Interviewer: The target is a META domain-containing protein from Leifsonia.

Its sequence is: MNRTRSAALTAILAAGLALTACTPQGGDVPGKWGSTDPGEPNLIINANGSYSGSDGCNTMKGTGTISGNTIDLGTVAMTKKVCNGVDTWMSTAASGKVDGNVMTVYDSSGARIGTIDRDD

The starting nanobody is: QVQLVESGGGVVQPGRSLRLSCAASGFDIGDYRMGWYRQAPGKQRELVASIAAEGDSANYADSVKGRFTISRDNSKNTMYLQMNSLKPEDTAVYYCATPNIASGRISSYDHWGQGTQVTVSS

Structure prediction before any mutation:
Amino acid sequence: MNRTRSAALTAILAAGLALTACTPQGGDVPGKWGSTDPGEPNLIINANGSYSGSDGCNTMKGTGTISGNTIDLGTVAMTKKVCNGVDTWMSTAASGKVDGNVMTVYDSSGARIGTIDRDD
Amino acid sequence: QVQLVESGGGVVQPGRSLRLSCAASGFDIGDYRMGWYRQAPGKQRELVASIAAEGDSANYADSVKGRFTISRDNSKNTMYLQMNSLKPEDTAVYYCATPNIASGRISSYDHWGQGTQVTVSS
């Protein structure tokens, strides 16, 4: 009496799940960001959320949490050198949001502090 | 095409104030992080202050924190530096620039003006 309805629903659900399963979580966040040229900020972000880099003067490293197209940098370990002539704007970085080849960087108050480009 | 023109420098006594302006043409300053740099004779150019494209976040050299304020007015395509409590060590030529021009270095295709002289002396 109701047995024919169940077969049709199963086929529809399987197609929908296949599309969702093909998209890795956090795939755009890992990689090389910025530039290693003198005075330039950069980050290398690993798939597990660990990262290393520089604000252009001081090294930065830690273990963050990747969620979708964002990373929360967590506690950032930094050196404390003084580099005159370098804009160390990334020194207060707390999180990033990726859109294509651009990462927007935020401080702990949620203010946008700058952008860095994906390094190919 | 692209020009940055600094103005507002002068000779002042210690403890006085100056306001510098950076008028930009040929591009929209609202799209870029912008900065003030200075160079004293015989010294390397140093960052004084920089401001994010949207005007909310600023970065200052330790030597000017609490005394200098960077701002911008994107509708006038102009950036400002309010310099309070000036000291002799603030004596330099002041330049405006964007730190993103030419991959973080200044080249023949990056535009920054002739600069404006600030002299603080008794």

Designer: All the structures and binding outcomes here are computed predictions, not measurements.

Interviewer: What happens with p.Ser50Ile, in the binder's CDR2?

Designer: Predicted affinity decreases sharply. Ser50 hydrogen-bonds to the target's Asp87, and with isoleucine there the binder has no reliable placement. The replacement removes a hydroxyl and puts a bulkier, greasy group beside a carboxylate, either of which could explain the loss. The starting sequence remains the working design.

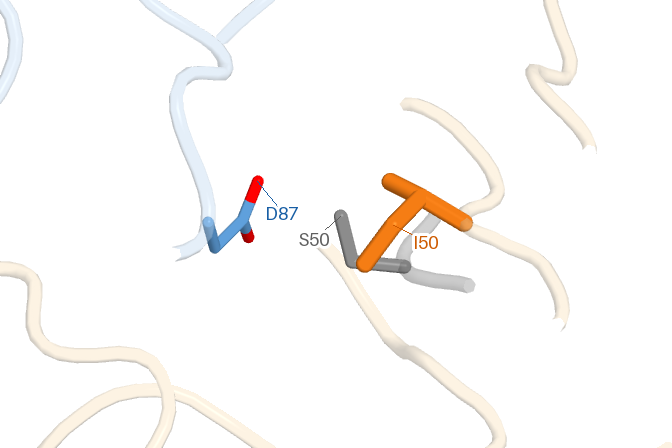
The p.Ser50Ile site beside target Asp87, with the old side chain in gray, the new one in orange and the target in blue. Each close-up shows one of several predicted models, with close polar atoms joined by dashes; only those that persist from model to model count as bonds in the text.

Interviewer: And a polar residue at the same position, p.Ser50Asp?

Designer: That is also a large predicted loss, again with an uncertain binding mode. Aspartate normally cannot donate serine's hydrogen bond, and its negative charge probably repels target Asp87. Together, the two mutants suggest that this position needs a small, neutral donor.

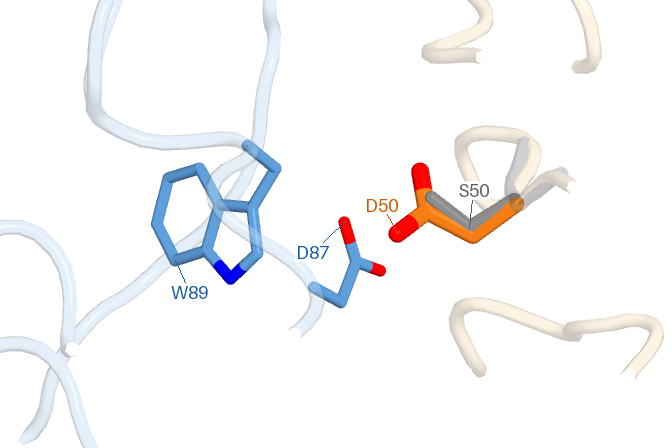
The p.Ser50Asp replacement, overlaid on the earlier pose, with target Asp87 and Trp89.

Interviewer: How does p.Arg33Leu/p.Asn59Tyr fare?

Designer: It is computed to be strongly unfavorable. Arg33, in CDR1, forms a salt bridge with target Asp87, rests against Trp89 and hydrogen-bonds to the backbone of Ile113. The binder's Asn59, in CDR2, also hydrogen-bonds to Asp87 and contacts Trp89. No convincing complex emerges with both replaced, and this mutant cannot separate their effects.

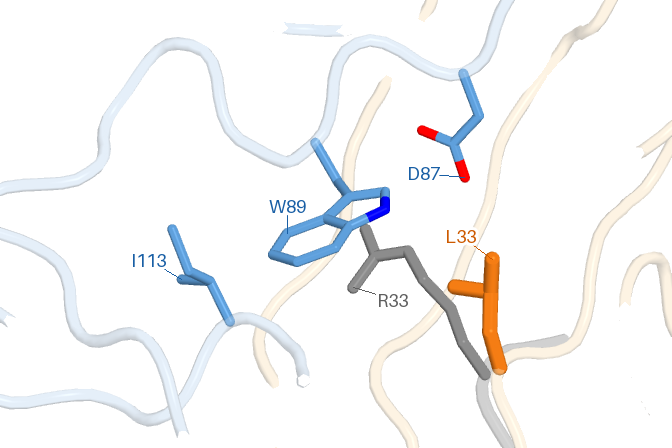
The p.Arg33Leu replacement, overlaid on the earlier pose, with target Asp87, Trp89 and Ile113.

Interviewer: What about p.Arg33Ser by itself?

Designer: A large predicted loss follows, and the binder again cannot be placed with confidence. This isolates the arginine. Serine is uncharged and presumably too short to connect target Asp87, Trp89 and Ile113, whereas arginine offers reach, a broad packing surface and positively charged donors.

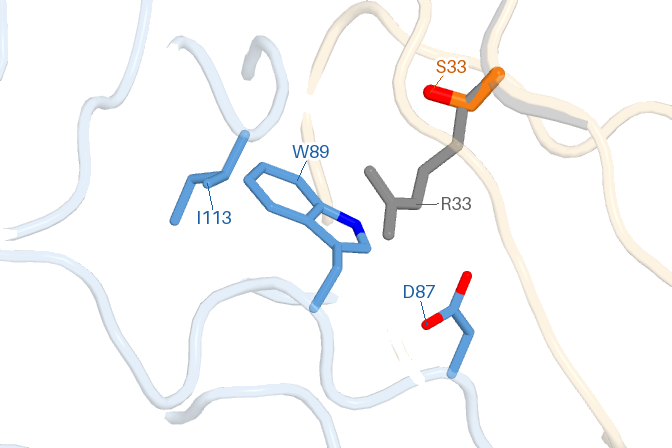
The p.Arg33Ser replacement, overlaid on the earlier pose, with target Asp87, Trp89 and Ile113.

Interviewer: What does p.Asp28Thr/p.Arg105Lys do?

Designer: Predicted affinity is essentially unchanged. Position 28 in CDR1 makes no lasting contact as either residue. In CDR3, lysine keeps the charge of Arg105 and, like it, only grazes target Glu40. Both sites seem peripheral, and neither replacement is kept.

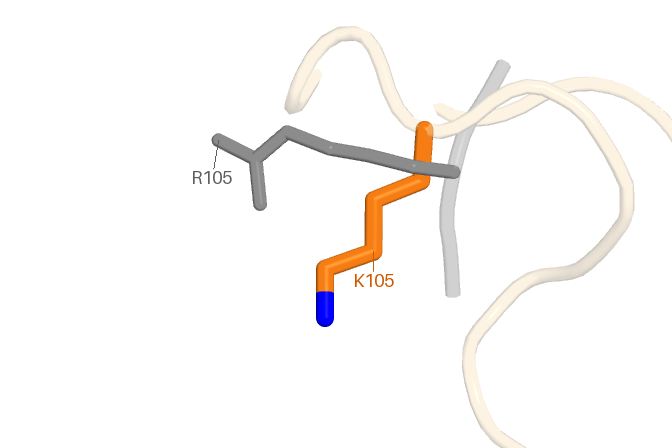
The p.Arg105Lys site, with no target residue near enough to draw.

Interviewer: And p.Ser108Pro, in CDR3?

Designer: It is computed to be about neutral. Ser108 has no persistent partner, while proline lies against target Glu40. The binder also shifts, letting its Tyr109 touch and hydrogen-bond to target Asp87. The contacts don't explain why these additions bring no benefit, and the working design stays as it is.

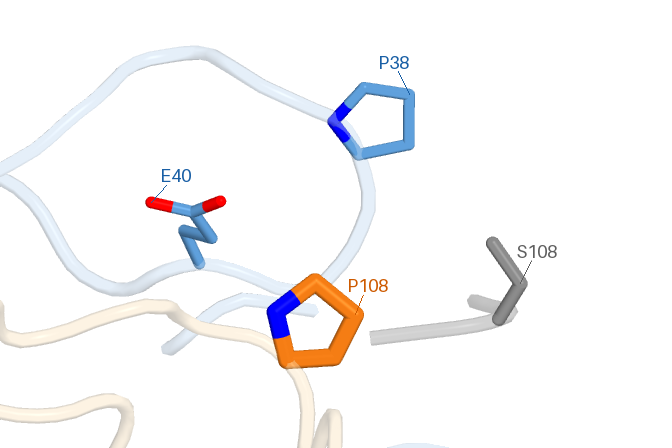
The p.Ser108Pro site with target Pro38 and Glu40, the old binder superposed on the new pose.

Interviewer: What comes of p.Ala53Pro/p.Ser108Arg?

Designer: Predicted affinity increases, and both replacements enter the working design. In CDR2, Ala53 has no regular contact, but proline nestles against target Arg112 and Ile113. Position 108 lacks a steady partner before and after. As the binder repositions, its Gly30 backbone hydrogen-bonds to target Arg112, and framework Leu47 meets target Gly85 through packing and a hydrogen bond between backbones. Binder Ser57 loses its packing with target Ile113, as does binder Asn59 with target Trp89.

Proline may supply a nonpolar surface while stiffening the loop, but neither replacement is tested alone, so the credit belongs to the pair.

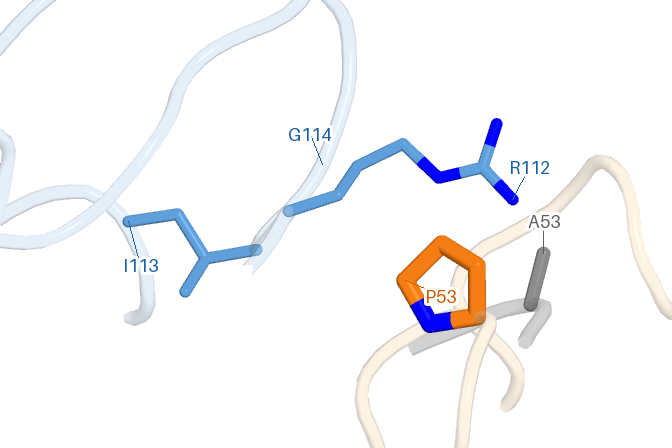
The p.Ala53Pro site with target Arg112, Ile113 and Gly114.

Interviewer: What happens next door, with p.Glu54Ile?

Designer: Predicted affinity decreases steeply. Glu54 lies along target Arg112 and forms a salt bridge with it, while isoleucine hardly reaches it. The hydrogen bond from binder Gly30 to that arginine disappears too. The glutamate plausibly holds Arg112 in position through a charge pairing that a hydrocarbon cannot provide.

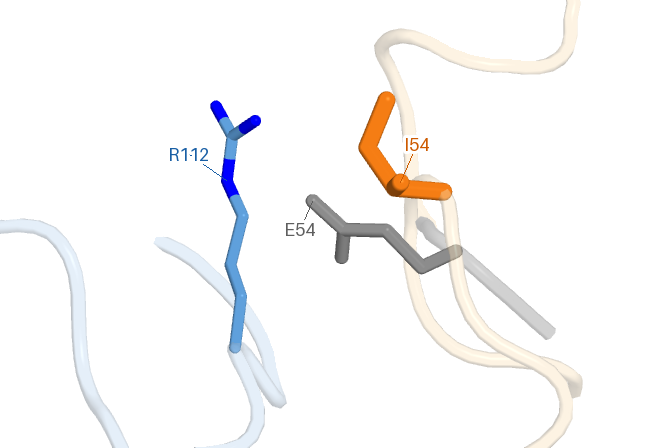
The p.Glu54Ile site with target Arg112.

Interviewer: How about p.Asn59Leu?

Designer: That brings a predicted gain and is carried forward. Asn59 hydrogen-bonds to target Asp87, and leucine trades that bond for packing against Thr88. Since Asp87 has other partners in binder Arg33 and Ser50, the asparagine's bond may be dispensable. Leucine is also cheaper to remove from water and could suit threonine's methyl group.

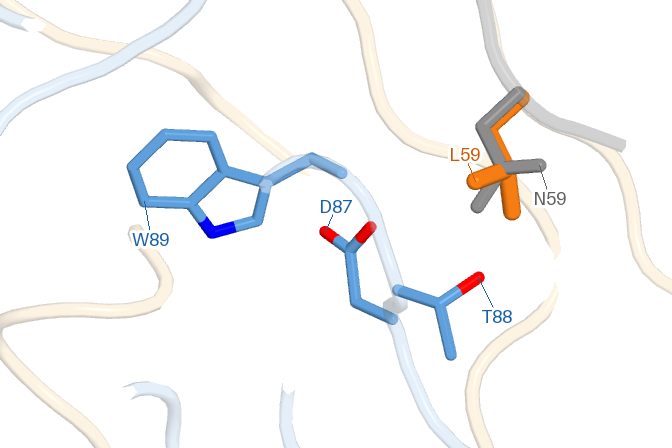
The p.Asn59Leu site with target Asp87, Thr88 and Trp89.

Interviewer: What is the result for p.Arg33Tyr/p.Leu59Asn?

Designer: The pair is computed to be highly unfavorable, with no dependable binding mode. Restoring asparagine gives up leucine's contact with target Thr88, but earlier designs dock with Asn59, so tyrosine is the likelier main cause. Its ring might pack against target Trp89, yet it cannot form the salt bridge to Asp87.

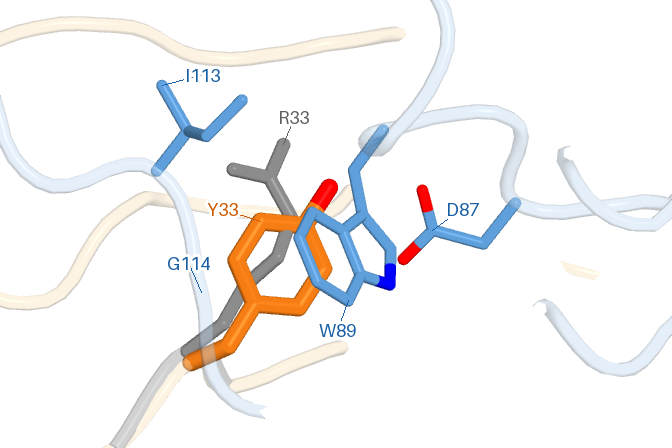
The p.Arg33Tyr replacement, overlaid on the earlier pose, with target Asp87, Trp89, Ile113 and Gly114.

Interviewer: And p.Asp56Arg/p.Ser57Gly, both in CDR2?

Designer: Predicted affinity decreases. Asp56 brushes target Ala111 and Arg112, and Ser57 brushes target Ile113, but neither new residue keeps a stable contact. A salt bridge appears between binder Asp31 and target Arg112 without making up the difference. Positive charge near Arg112 or a floppier loop with glycine could be responsible.

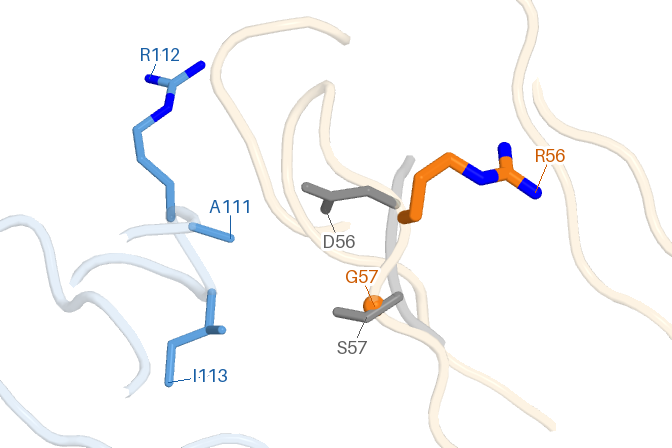
The p.Asp56Arg/p.Ser57Gly sites with target Ala111, Arg112 and Ile113.

Interviewer: What do two aromatics do, in p.Arg33Trp/p.Leu59Tyr?

Designer: They give a large predicted loss, and the complex cannot be modelled reliably. Tryptophan lacks the charge that Arg33 presents to target Asp87, and tyrosine may fit less well than leucine against Thr88. The effects are entangled, although every mutant lacking Arg33 so far suffers similarly.

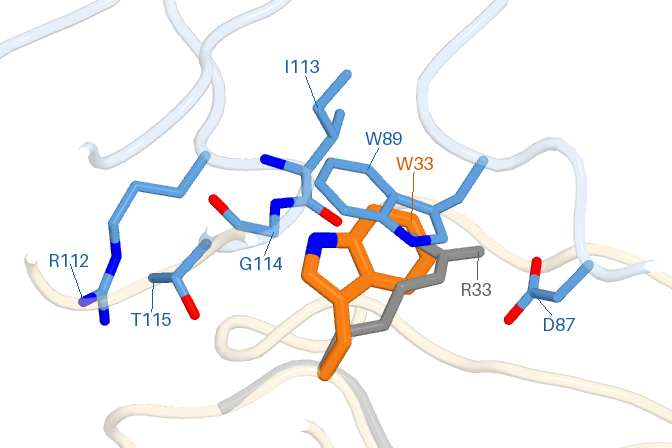
The p.Arg33Trp replacement, overlaid on the earlier pose, with target residues including Asp87, Trp89 and Ile113.

Interviewer: What about p.Leu59Asp alone?

Designer: Predicted affinity decreases greatly. In place of leucine's packing against target Thr88, a carboxylate now sits close to target Asp87. Asparagine is nearly the same size and is tolerated here, which points to repulsion between the negative charges.

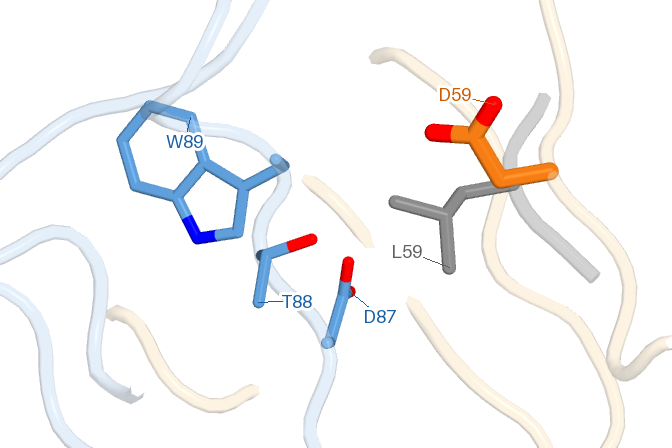
The p.Leu59Asp site with target Asp87, Thr88 and Trp89.

Interviewer: And the opposite charge there, in p.Asp31Glu/p.Leu59Lys?

Designer: This mutant is computed to be unfavorable. In CDR1, Asp31 only skims target Arg112, while the longer glutamate forms a salt bridge with it. Lysine keeps the packing against target Thr88 and adds Trp89. These contacts don't account for the decline, though partly burying lysine's charge might. The working design keeps Asp31 and Leu59.

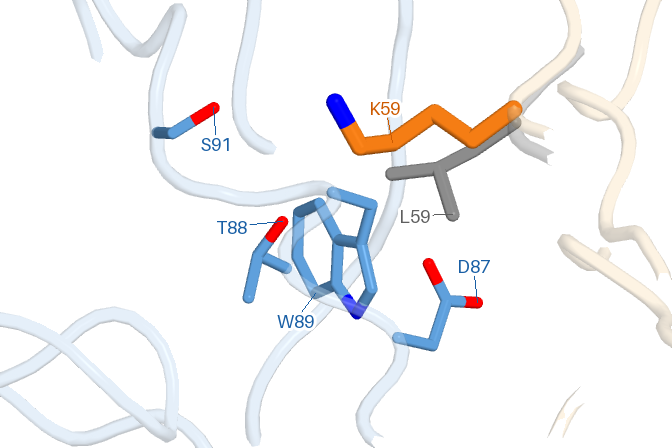
The p.Leu59Lys site with target Asp87, Thr88, Trp89 and Ser91.

Interviewer: How does p.Ala52Glu/p.Arg105Tyr turn out?

Designer: The predicted loss is large. Beforehand, Ala52 in CDR2 lightly touches target Arg112 and Ile113, and Arg105 in CDR3 lightly touches target Asp117. Afterwards there is no trustworthy pose to inspect. Glutamate may crowd a space suited to alanine, or the tyrosine may disturb CDR3, but such faint contacts leave the cause open.

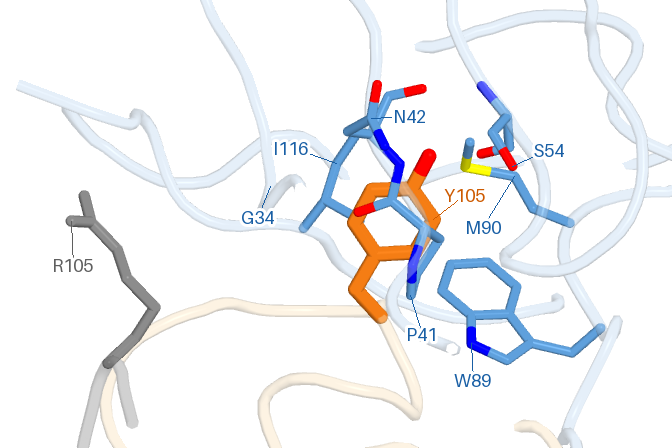
The p.Arg105Tyr replacement, overlaid on the earlier pose, with target residues including Pro41, Trp89 and Ile116.

Interviewer: What about p.Asn100Asp/p.Ala102Tyr, within CDR3?

Designer: Predicted affinity decreases. Neither original residue engages the target consistently. The new aspartate just reaches target Gly114 and Thr115, and the tyrosine just reaches Asp117. Such glancing contacts may not repay the cost of drawing polar groups out of water, but they offer no firm explanation.

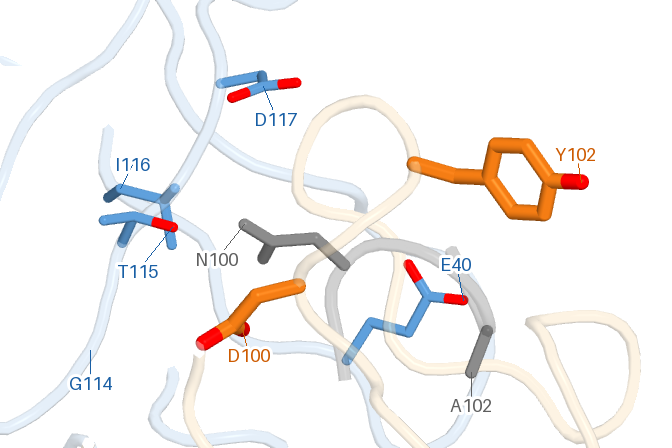
The p.Asn100Asp/p.Ala102Tyr sites with target Glu40, Gly114, Thr115, Ile116 and Asp117.

Interviewer: And p.Asp56Ser/p.Ile106Leu?

Designer: The pair is computed to be favorable and joins the working design. Serine, like Asp56, only grazes target Ala111 and Arg112. The bigger change is in CDR3, where Ile106 has no settled contact but leucine packs against target Val102 and hydrogen-bonds through its backbone to Thr115 and Asp117. Binder Ser107 gains packing against Asp117, while binder Glu54 loses its packing with target Arg112 but keeps the salt bridge.

Leucine branches farther from the backbone than isoleucine, which may let the loop settle along the target's strand. A contribution from Ser56 cannot be excluded.

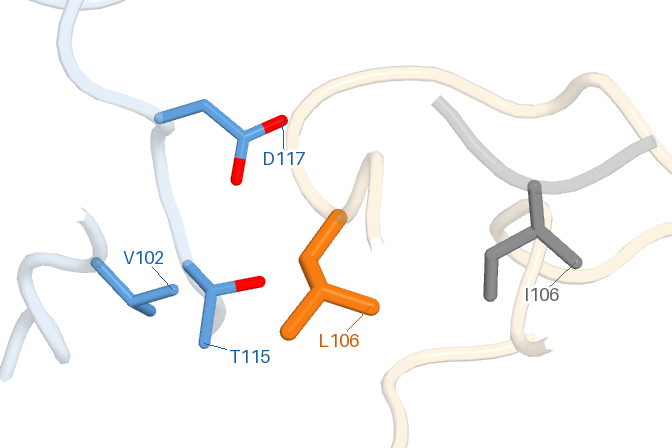
The p.Ile106Leu site with target Val102, Thr115 and Asp117, the old binder superposed on the new pose.

Interviewer: Which design is best overall?

Designer: The one carrying p.Ala53Pro/p.Asp56Ser/p.Asn59Leu/p.Ile106Leu/p.Ser108Arg. It shows a large predicted gain over the start, and its interface is modelled with confidence.

Its sequence is: QVQLVESGGGVVQPGRSLRLSCAASGFDIGDYRMGWYRQAPGKQRELVASIAPEGSSALYADSVKGRFTISRDNSKNTMYLQMNSLKPEDTAVYYCATPNIASGRLSRYDHWGQGTQVTVSS

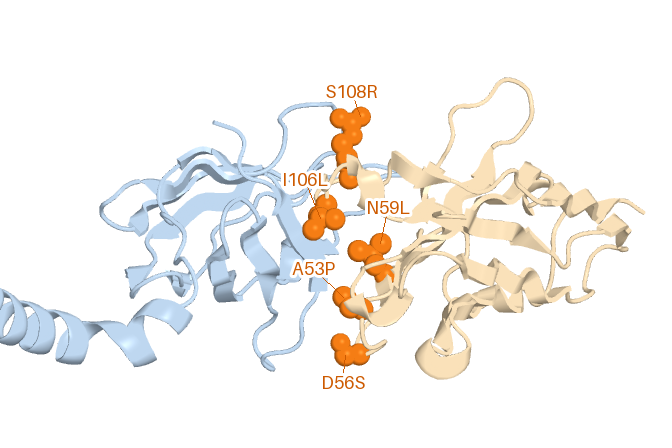
The whole final complex, with the target in pale blue, the binder in pale orange and side chains that differ from the start as orange spheres.

Interviewer: So what does this target want from a binder?

Designer: The predictions favor a polar core around target Asp87. That means arginine at binder position 33, which also reaches target Trp89 and Ile113, and a small hydrogen-bond donor, serine, at 50. Binder Leu47 packs along target Gly85 to Asp87, and binder Tyr109 adds a hydrogen bond to that aspartate. Target Arg112 calls for an acidic partner, glutamate at 54, supported by the backbone of binder Gly30.

Around that core, the predictions favor moderately sized nonpolar side chains: Leu59 against target Thr88, Pro53 against target Arg112 and Ile113, and Leu106 against target Val102. Only Leu59 is shown to help by itself. In the final model, CDR3 also hydrogen-bonds to the target strand at Thr115 and Asp117, and its Arg108 forms a salt bridge with target Asp37 and rests against Glu40.

The predictions argue against replacing Arg33, putting a bulky hydrophobe at 50, swapping the acid at 54 for a hydrophobe, or placing negative charge near target Asp87 through positions 50 or 59. Extra contacts alone are a poor guide, since even a new salt bridge can accompany a predicted loss.